Substitutions in a minibinder against a Hahella anti-sigma factor antagonist

Target, an anti-sigma factor antagonist from an unclassified Hahella (possibly one domain of the protein): MNITEYSCNDYLVIALDGTFDANAVQHCREQLEESALNHVGGVAFDLSDVSFMDSSGIGALVFIYKQLHANRRQMALVGLQGQPQRLATLLRIDRTILSFDTMKSFIALQQPVQEQRA

Starting minibinder: NEEEREEIDRRIINGLMALFRMFAKDPEFLDPAKSVLKLMVKVAKQSGEKFRRIAREFLEEVAEENEEMREEAKRAIEELEKN

Folding the sequences together gives this model.
């Protein structure tokens, strides 16, 4: 699994490519946690290139979500499709963590109405 | 082979137990927690008697120790005991 990180406005985008399973989590969990938790703004996980995800992958995302949420920081899941989307829906993760169909729709909504008033 | 399949089933069941413990502590994740229990039963029934017993013991612990999930755990045990 490959990881790409970049900033988009005040959000850190973490793009995952490949399989996000127990083996991947064991290998990359500390990197994902360090990147997400040391950033000061929101975090978006771009999952559009994730072809397979299991309970370990879900657990890693939820762990980070709970830590960010405890510090009043936002987290979003972006681009879930195929088997990962089906698993997220089955476990109701996509109804619990803010989710967007595309990075484009995510970017559009991170410009909230209050910023437009200024 | 059967040994490889048993290892896969063990990883799946252990992962679901860990997810449940994480979700059940958070009111925001109670619906996901219920879905994990339902999936655990489904997997355990397909994995054989060893894993049905493991799942039963876990669900009994949930029913005893988690008031909010008690009824869902009891329903899961009933479903696990069906043929």
């Amino acid at each position: 699994m490959n990881i790409t990180e970049y900033s988009c406005n005040d959000y850190l985008v973490i793009a995952l490519d490949g399989t996000f399973d127990a083996n991947a989590v064991q290998h990359c969990r500390e990197q994902l946690e360090e990147s997400a938790l040391n950033h000061v703004g929101g975090v978006a996980f771009d999952l559009s290139d994730v072809s397979f995800m299991d309970s370990s992958g879900i657990g890693a995302l939820v762990f980070i979500y709970k830590q960010l949420h405890a510090n009043r920081r936002q987290m979003a899941l972006v681009g879930l499709q195929g088997q990962p989307q089906r698993l997220a829906t089955l476990l109701r993760i996509d109804r619990t963590i803010l989710s967007f169909d595309t990075m484009k729709s995510f970017i559009a909504l991170q410009q909230p109405v209050q910023e437009q008033r200024a | 082979n059967e040994e490889e399949r048993e290892e896969i089933d063990r990883r799946i069941i252990n992962g679901l137990m860990a997810l449940f413990r994480m979700f059940a502590k958070d009111p925001e994740f109670l619906d996901p927690a219920k879905s994990v229990l339902k999936l655990m039963v489904k997997v355990a029934k397909q994995s054989g008697e060893k894993f049905r017993r493991i799942a039963r013991e876990f669900l009994e612990e949930v029913a005893e120790e988690n008031e909010e999930m008690r009824e869902e755990a009891k329903r899961a045990i009933e479903e696990l005991e069906k043929n």

The site on the target comprised the helical residues Ser55, Ile58, Gly59, Val62, Phe63, Tyr65, Lys66 and His69, together with helical Leu90, Leu91, Ile93 and Thr96 and the nearby loop residues Arg92 and Ile97. It was largely hydrophobic, with several polar and basic side chains. The starting binder met it with Leu19, Met22 and Phe23 from helix 1, Asp26, Glu28 and Phe29 from the following loop, and Pro32, Ser35 and Leu39 from helix 2.

All structures and outcomes here came from computation, and no affinity was measured. Each variant was built from and compared with the best design up to that point, termed the incumbent.

(1) V36F. Binder Val36, in helix 2, only grazed target Leu91. Introducing phenylalanine was predicted to lower binding, and the starting design was kept. The variant could not be placed on the target with confidence, so its contacts were unknown. An aromatic ring may have needed more room than was available beside Leu91 or within the binder itself.

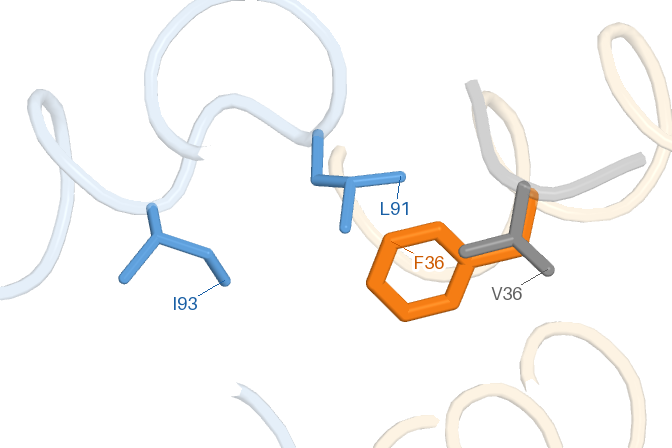
V36F near target Leu91 and Ile93, with the old side chain in gray, the new one in orange and target residues in blue. Only one of the repeated predictions is pictured each time, with dashes for its possible hydrogen bonds; the description keeps to bonds found in a majority of the models.

(2) L19I. Binder Leu19, in helix 1, packed against target Ser55 and Ile58. The change to isoleucine hurt predicted binding and was discarded. No reliable pose emerged. Because the two residues are equal in size and similarly hydrophobic, shape was the likely cause: isoleucine branches next to the backbone, which restricts it in a helix and may have kept it from matching this surface.

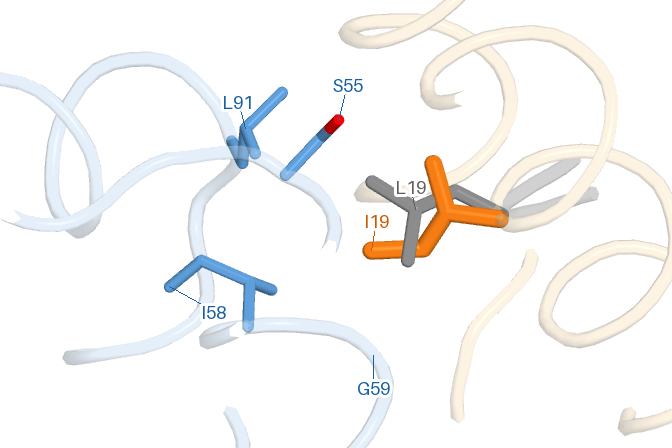
L19I with target Ser55, Ile58, Gly59 and Leu91.

(3) D26K. Binder Asp26, in the loop, lay against target Lys66. With lysine there, the binder was predicted to hold the target less firmly, and the incumbent stood. The modelled arrangement of the complex was uncertain. The substitution reversed a charge beside a basic target residue, plausibly turning attraction into repulsion.

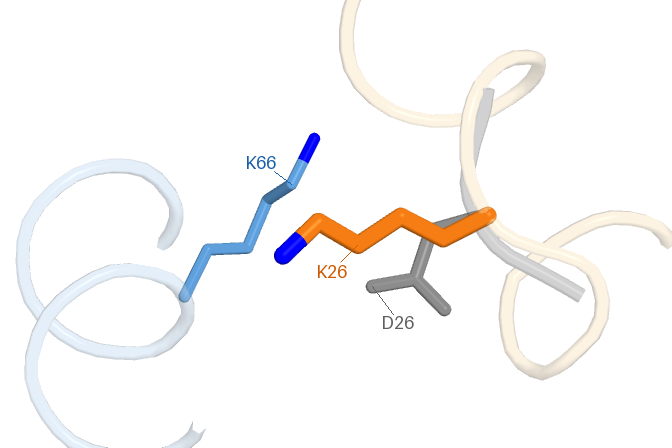
D26K, laid onto the earlier design's pose, with target Lys66.

(4) F29Y. The ring of binder Phe29, also in the loop, rested on target Val62, Tyr65 and Thr96. The computed outcome of substituting tyrosine was a decline in binding, so phenylalanine stayed. The variant lacked a dependable pose. Tyrosine adds only a hydroxyl, which may have been too large for the space or costly to bury without a hydrogen-bonding partner.

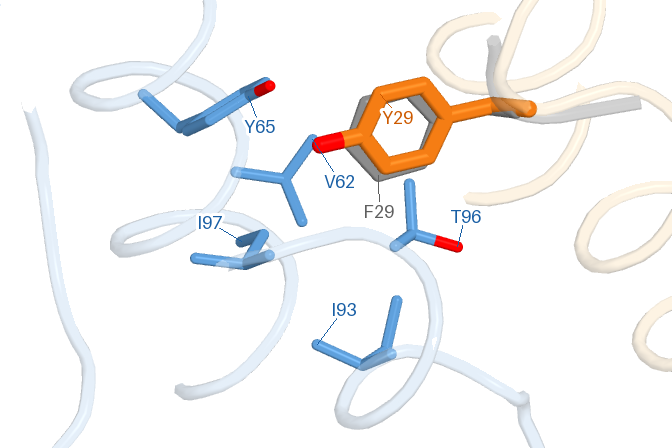
F29Y, laid onto the earlier design's pose, with target Val62, Tyr65, Ile93, Thr96 and Ile97.

(5) L16M. Binder Leu16, in helix 1, made marginal contact with target Ser55. Relative to the incumbent, methionine seemed to leave predicted complex formation about the same, and it was not adopted. Met16 likewise only brushed Ser55. Exchanging one hydrophobic side chain for another probably mattered little this far toward the edge of the interface.

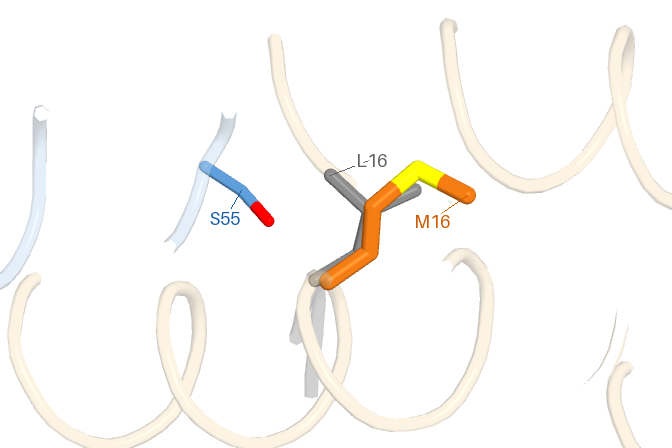
L16M with target Ser55.

(6) E28Q. Binder Glu28, in the loop, packed on target Tyr65 and formed a hydrogen bond with it. Introducing glutamine was predicted to leave binding essentially intact, and the incumbent was retained. Gln28 kept the hydrogen bond to Tyr65, added one to His69, and packed on His69 in place of Tyr65. The negative charge thus appeared dispensable, and the added hydrogen bond brought no evident net benefit.

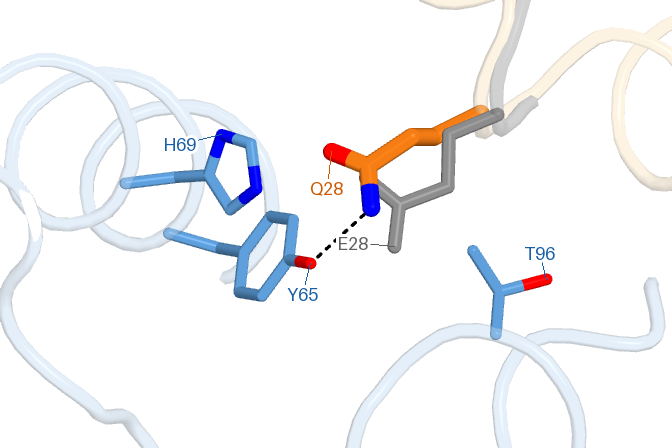
E28Q with target Tyr65, His69 and Thr96.

(7) D31N. Binder Asp31, in helix 2, had only glancing contact with target Arg92. Replacing it with asparagine made no appreciable difference to predicted binding and was not carried forward. Asn31 was just as loosely associated with Arg92. Although an aspartate near an arginine suggests a salt bridge, this pair apparently contributed little.

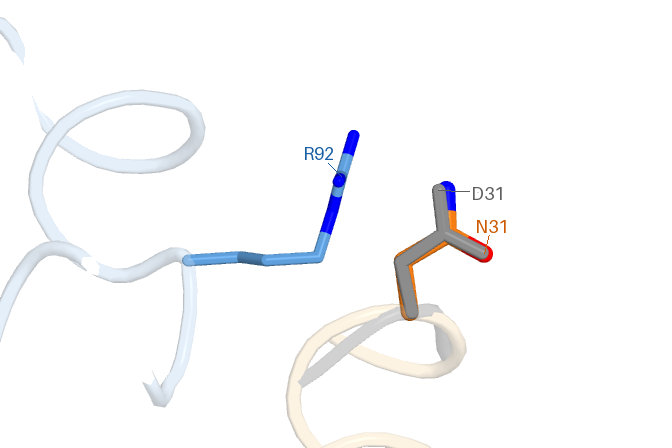
D31N with target Arg92.

(8) P32S. Binder Pro32, in helix 2, packed against target Arg92 and Ile93. With serine, the binder was predicted to hold the target more firmly, and this variant became the incumbent. Ser32 traded that packing for a hydrogen bond to the backbone of target Leu91. Nearby, binder Glu28 gained a backbone hydrogen bond to target Thr96 and stopped packing on Tyr65. Serine is small and, unlike proline, can donate a hydrogen bond, so it probably suited the exposed target backbone and may have let the binder loop settle differently.

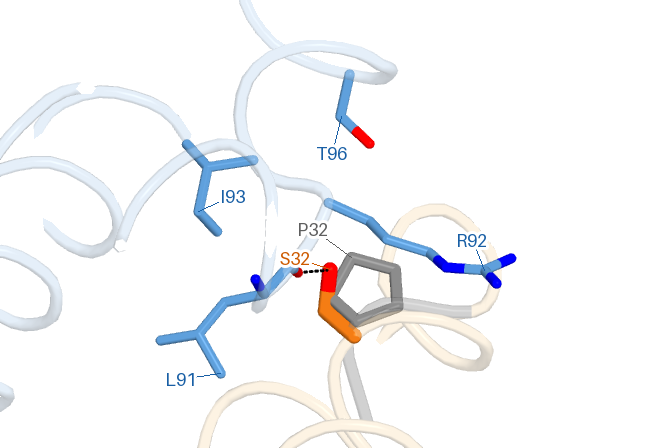
P32S with target Leu91, Arg92, Ile93 and Thr96.

(9) M22F. Binder Met22, in helix 1, lay across target Gly59, Val62 and Phe63 and made a backbone hydrogen bond to Lys66. The computed result with phenylalanine was a steep decline in binding, and the variant was rejected. No trustworthy pose was obtained. Glycine leaves a shallow hollow on a helix surface, which a flexible methionine may have followed better than a rigid ring could.

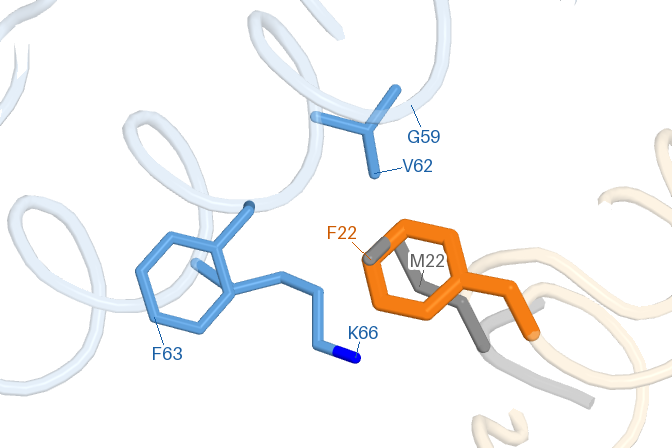
M22F with target Gly59, Val62, Phe63 and Lys66.

(10) G15T. Binder Gly15, in helix 1, made only slight contact with target Ser55. Relative to the incumbent, threonine strongly disfavored predicted complex formation, so glycine was kept. The position of the variant on the target was unresolved. The sparse contact of Gly15 may have concealed a tight approach between the two chains, with no room for a branched side chain.

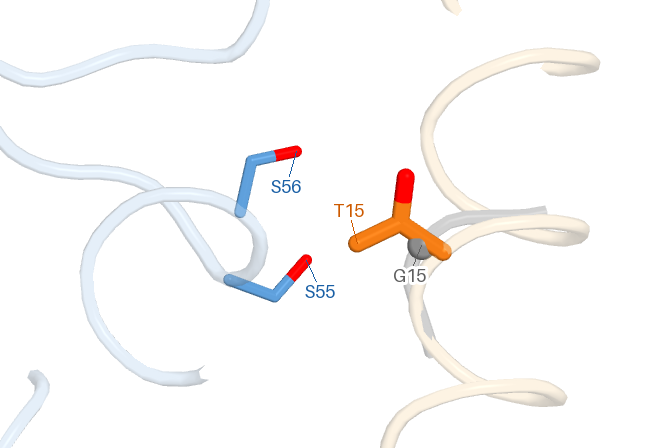
G15T with target Ser55 and Ser56.

(11) S32I. Binder Ser32 formed a hydrogen bond to the backbone of target Leu91. Introducing isoleucine was predicted to lower binding sharply, and serine remained. The variant yielded no credible pose. Isoleucine has no hydroxyl to offer and is bulkier than either serine or proline, so it probably both removed the hydrogen bond and crowded the target backbone.

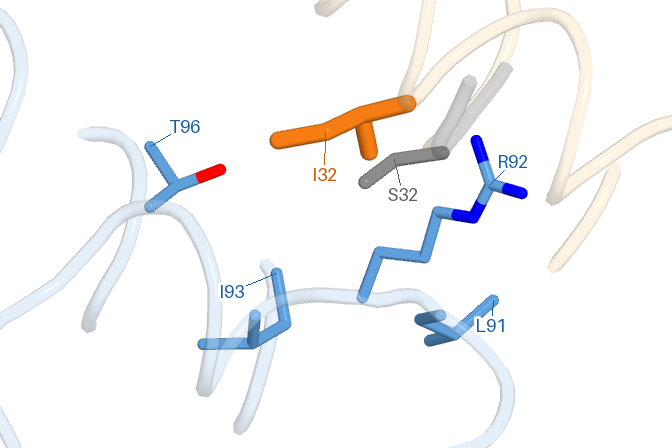
S32I with target Leu91, Arg92, Ile93 and Thr96.

(12) E28I. In the incumbent, binder Glu28 packed on target His69 and Thr96, with a backbone hydrogen bond to Thr96. Isoleucine at this position helped predicted binding and was carried forward alongside P32S. Ile28 preserved both interactions with Thr96 and packed on Tyr65 in place of His69. Given that glutamine had made little difference in the starting design, the gain likely came from nonpolar contact with the tyrosine ring rather than from loss of charge alone.

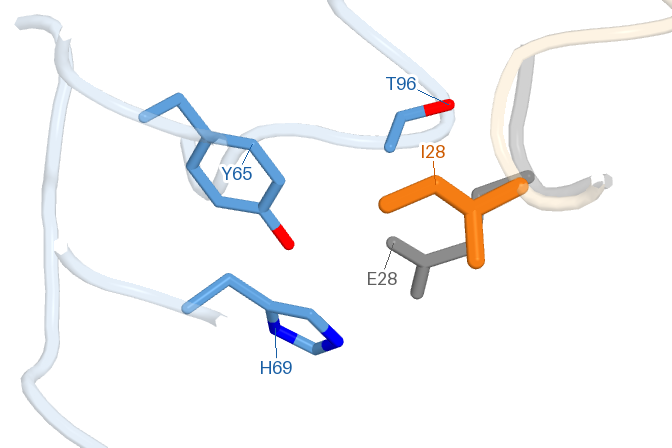
E28I with target Tyr65, His69 and Thr96.

(13) S35A. Binder Ser35, in helix 2, packed against target Leu91. With alanine, the binder gripped the target more firmly in the prediction, and the substitution joined the incumbent. Ala35 kept the Leu91 contact and also packed on Arg92. A methyl group presumably suited the leucine better than a hydroxyl did, and the greater helix propensity of alanine may also have helped.

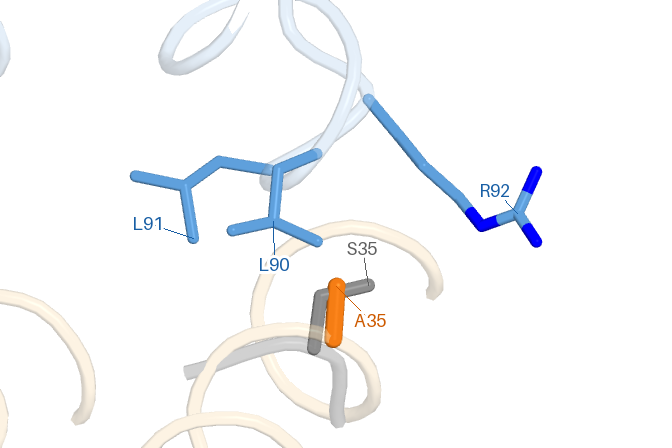
S35A with target Leu90, Leu91 and Arg92.

(14) M22F. This substitution was tested on the P32S/E28I/S35A incumbent, where binder Met22 packed on target Gly59 and Val62 and made its backbone hydrogen bond to Lys66. The computed outcome was a large decline in binding, and methionine was retained. Phe22 kept the Gly59 contact and the hydrogen bond but lost Val62. This supported the inference that the ring fitted this surface less well than methionine.

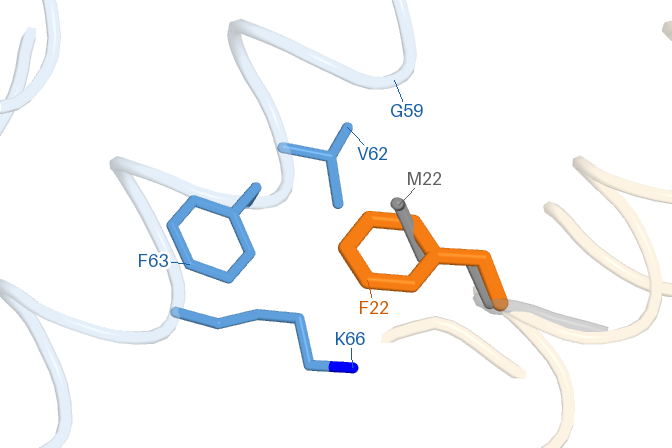
M22F with target Gly59, Val62, Phe63 and Lys66.

(15) V36A. Binder Val36 still only skimmed target Leu91. Relative to the incumbent, alanine favored predicted complex formation, and it was adopted. Ala36 touched Leu91 just as lightly, so the contacts did not explain the gain. Alanine may have stabilized helix 2 or relieved crowding; the latter would also fit the poorer result with phenylalanine here.

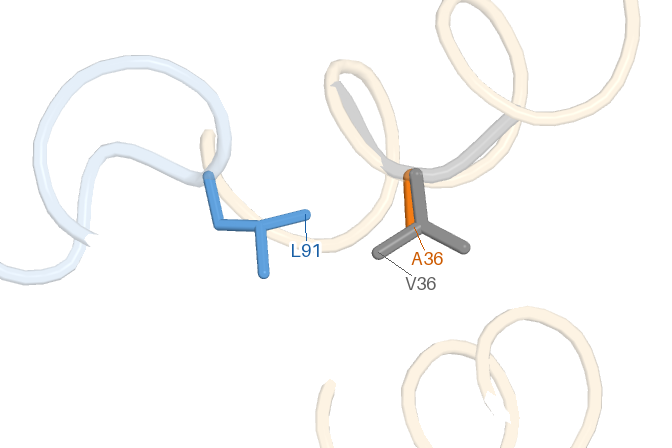
V36A with target Leu91.

(16) F23L. Binder Phe23, in helix 1, packed on target Val62 and Ile93. Introducing leucine was predicted to leave binding about level, and the incumbent was unchanged. Leu23 kept Val62 but lost Ile93. Elsewhere, binder Gly15 gained a backbone hydrogen bond to target Ser55, and binder Phe29 reached target Ile97. These adjustments may have compensated for the smaller side chain.

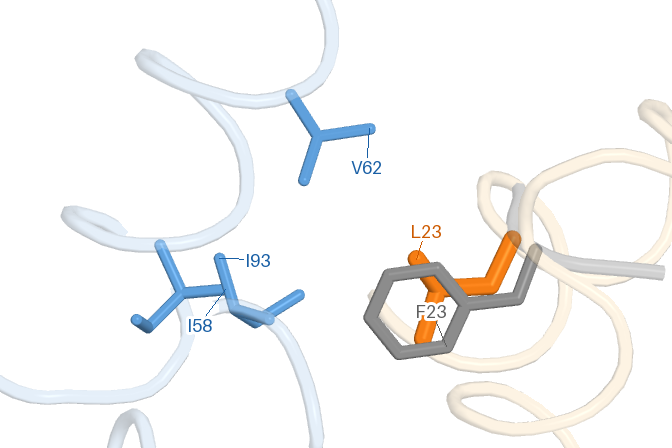
F23L with target Ile58, Val62 and Ile93.

(17) M22F. In the incumbent, now also carrying V36A, binder Met22 continued to pack on target Gly59 and Val62 and to make a backbone hydrogen bond to Lys66. Phenylalanine hurt predicted binding, though less severely than before, and was not kept. Phe22 packed on Gly59, Val62 and Phe63, but the hydrogen bond was gone. Across the backgrounds tested, the ring seemed unable to fit without disturbing some part of the arrangement that methionine allowed.

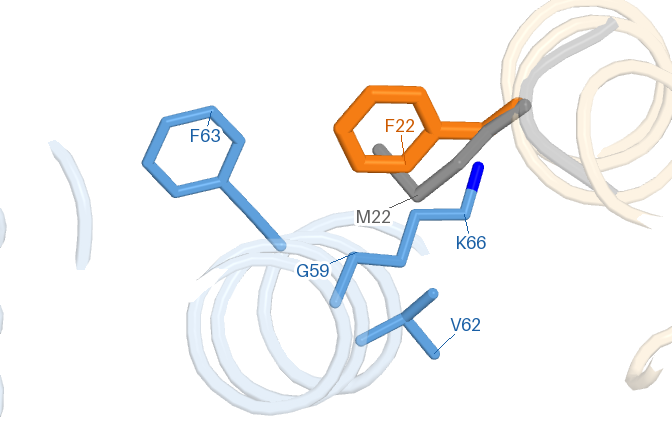
M22F with target Gly59, Val62, Phe63 and Lys66.

(18) K38R. Binder Lys38, in helix 2, had no persistent contact with the target. With arginine, the binder was predicted to hold the target about as firmly, and lysine was left in place. Arg38 did not engage the target consistently either. Little effect would be expected from a charge-preserving exchange outside the interface.

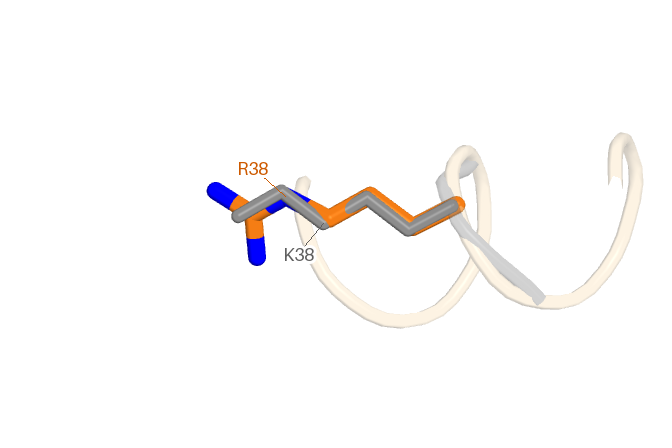
K38R, with no target residue close enough to be drawn.

The best design overall carried E28I/P32S/S35A/V36A. Its predicted binding was far better than that of the starting design, and its interface was modelled with confidence.

Final minibinder: NEEEREEIDRRIINGLMALFRMFAKDPIFLDSAKAALKLMVKVAKQSGEKFRRIAREFLEEVAEENEEMREEAKRAIEELEKN

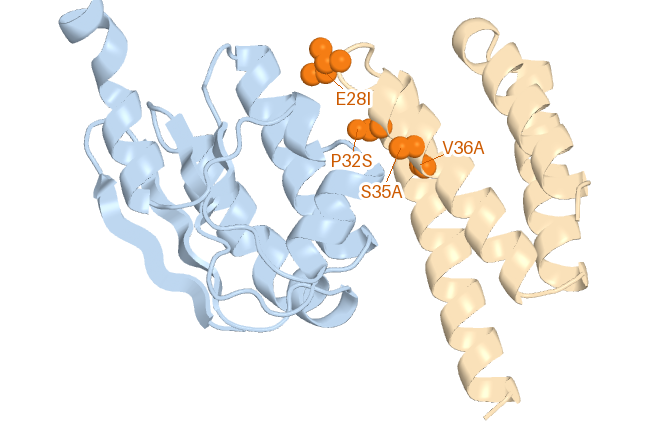
The whole final complex, with the target in pale blue, the binder in pale orange and the side chains that differ from the start as orange spheres.

For this target, the predictions favored a closely fitted hydrophobic interface. In binder helix 1, they favored leucine at 19 against target Ser55 and Ile58, and flexible methionine at 22 over Gly59 and Val62, with a backbone hydrogen bond to Lys66. Position 23 accepted phenylalanine or leucine against Val62. In the binder loop, the preferred residues were aspartate at 26 beside target Lys66, isoleucine at 28 against Tyr65, His69 and Thr96, and phenylalanine at 29 against Val62, Tyr65, Lys66 and Thr96. Where binder helix 2 passed target Leu91 and Arg92, small residues were favored: serine at 32 to hydrogen-bond to the Leu91 backbone, and alanine at 35 and 36.

The predictions disfavored added bulk at binder positions 15, 32 and 36, branching next to the backbone at 19, an aromatic ring at 22, a positive charge at 26 and a ring hydroxyl at 29. Conservative substitutions at the peripheral positions 16, 31 and 38 made little computed difference.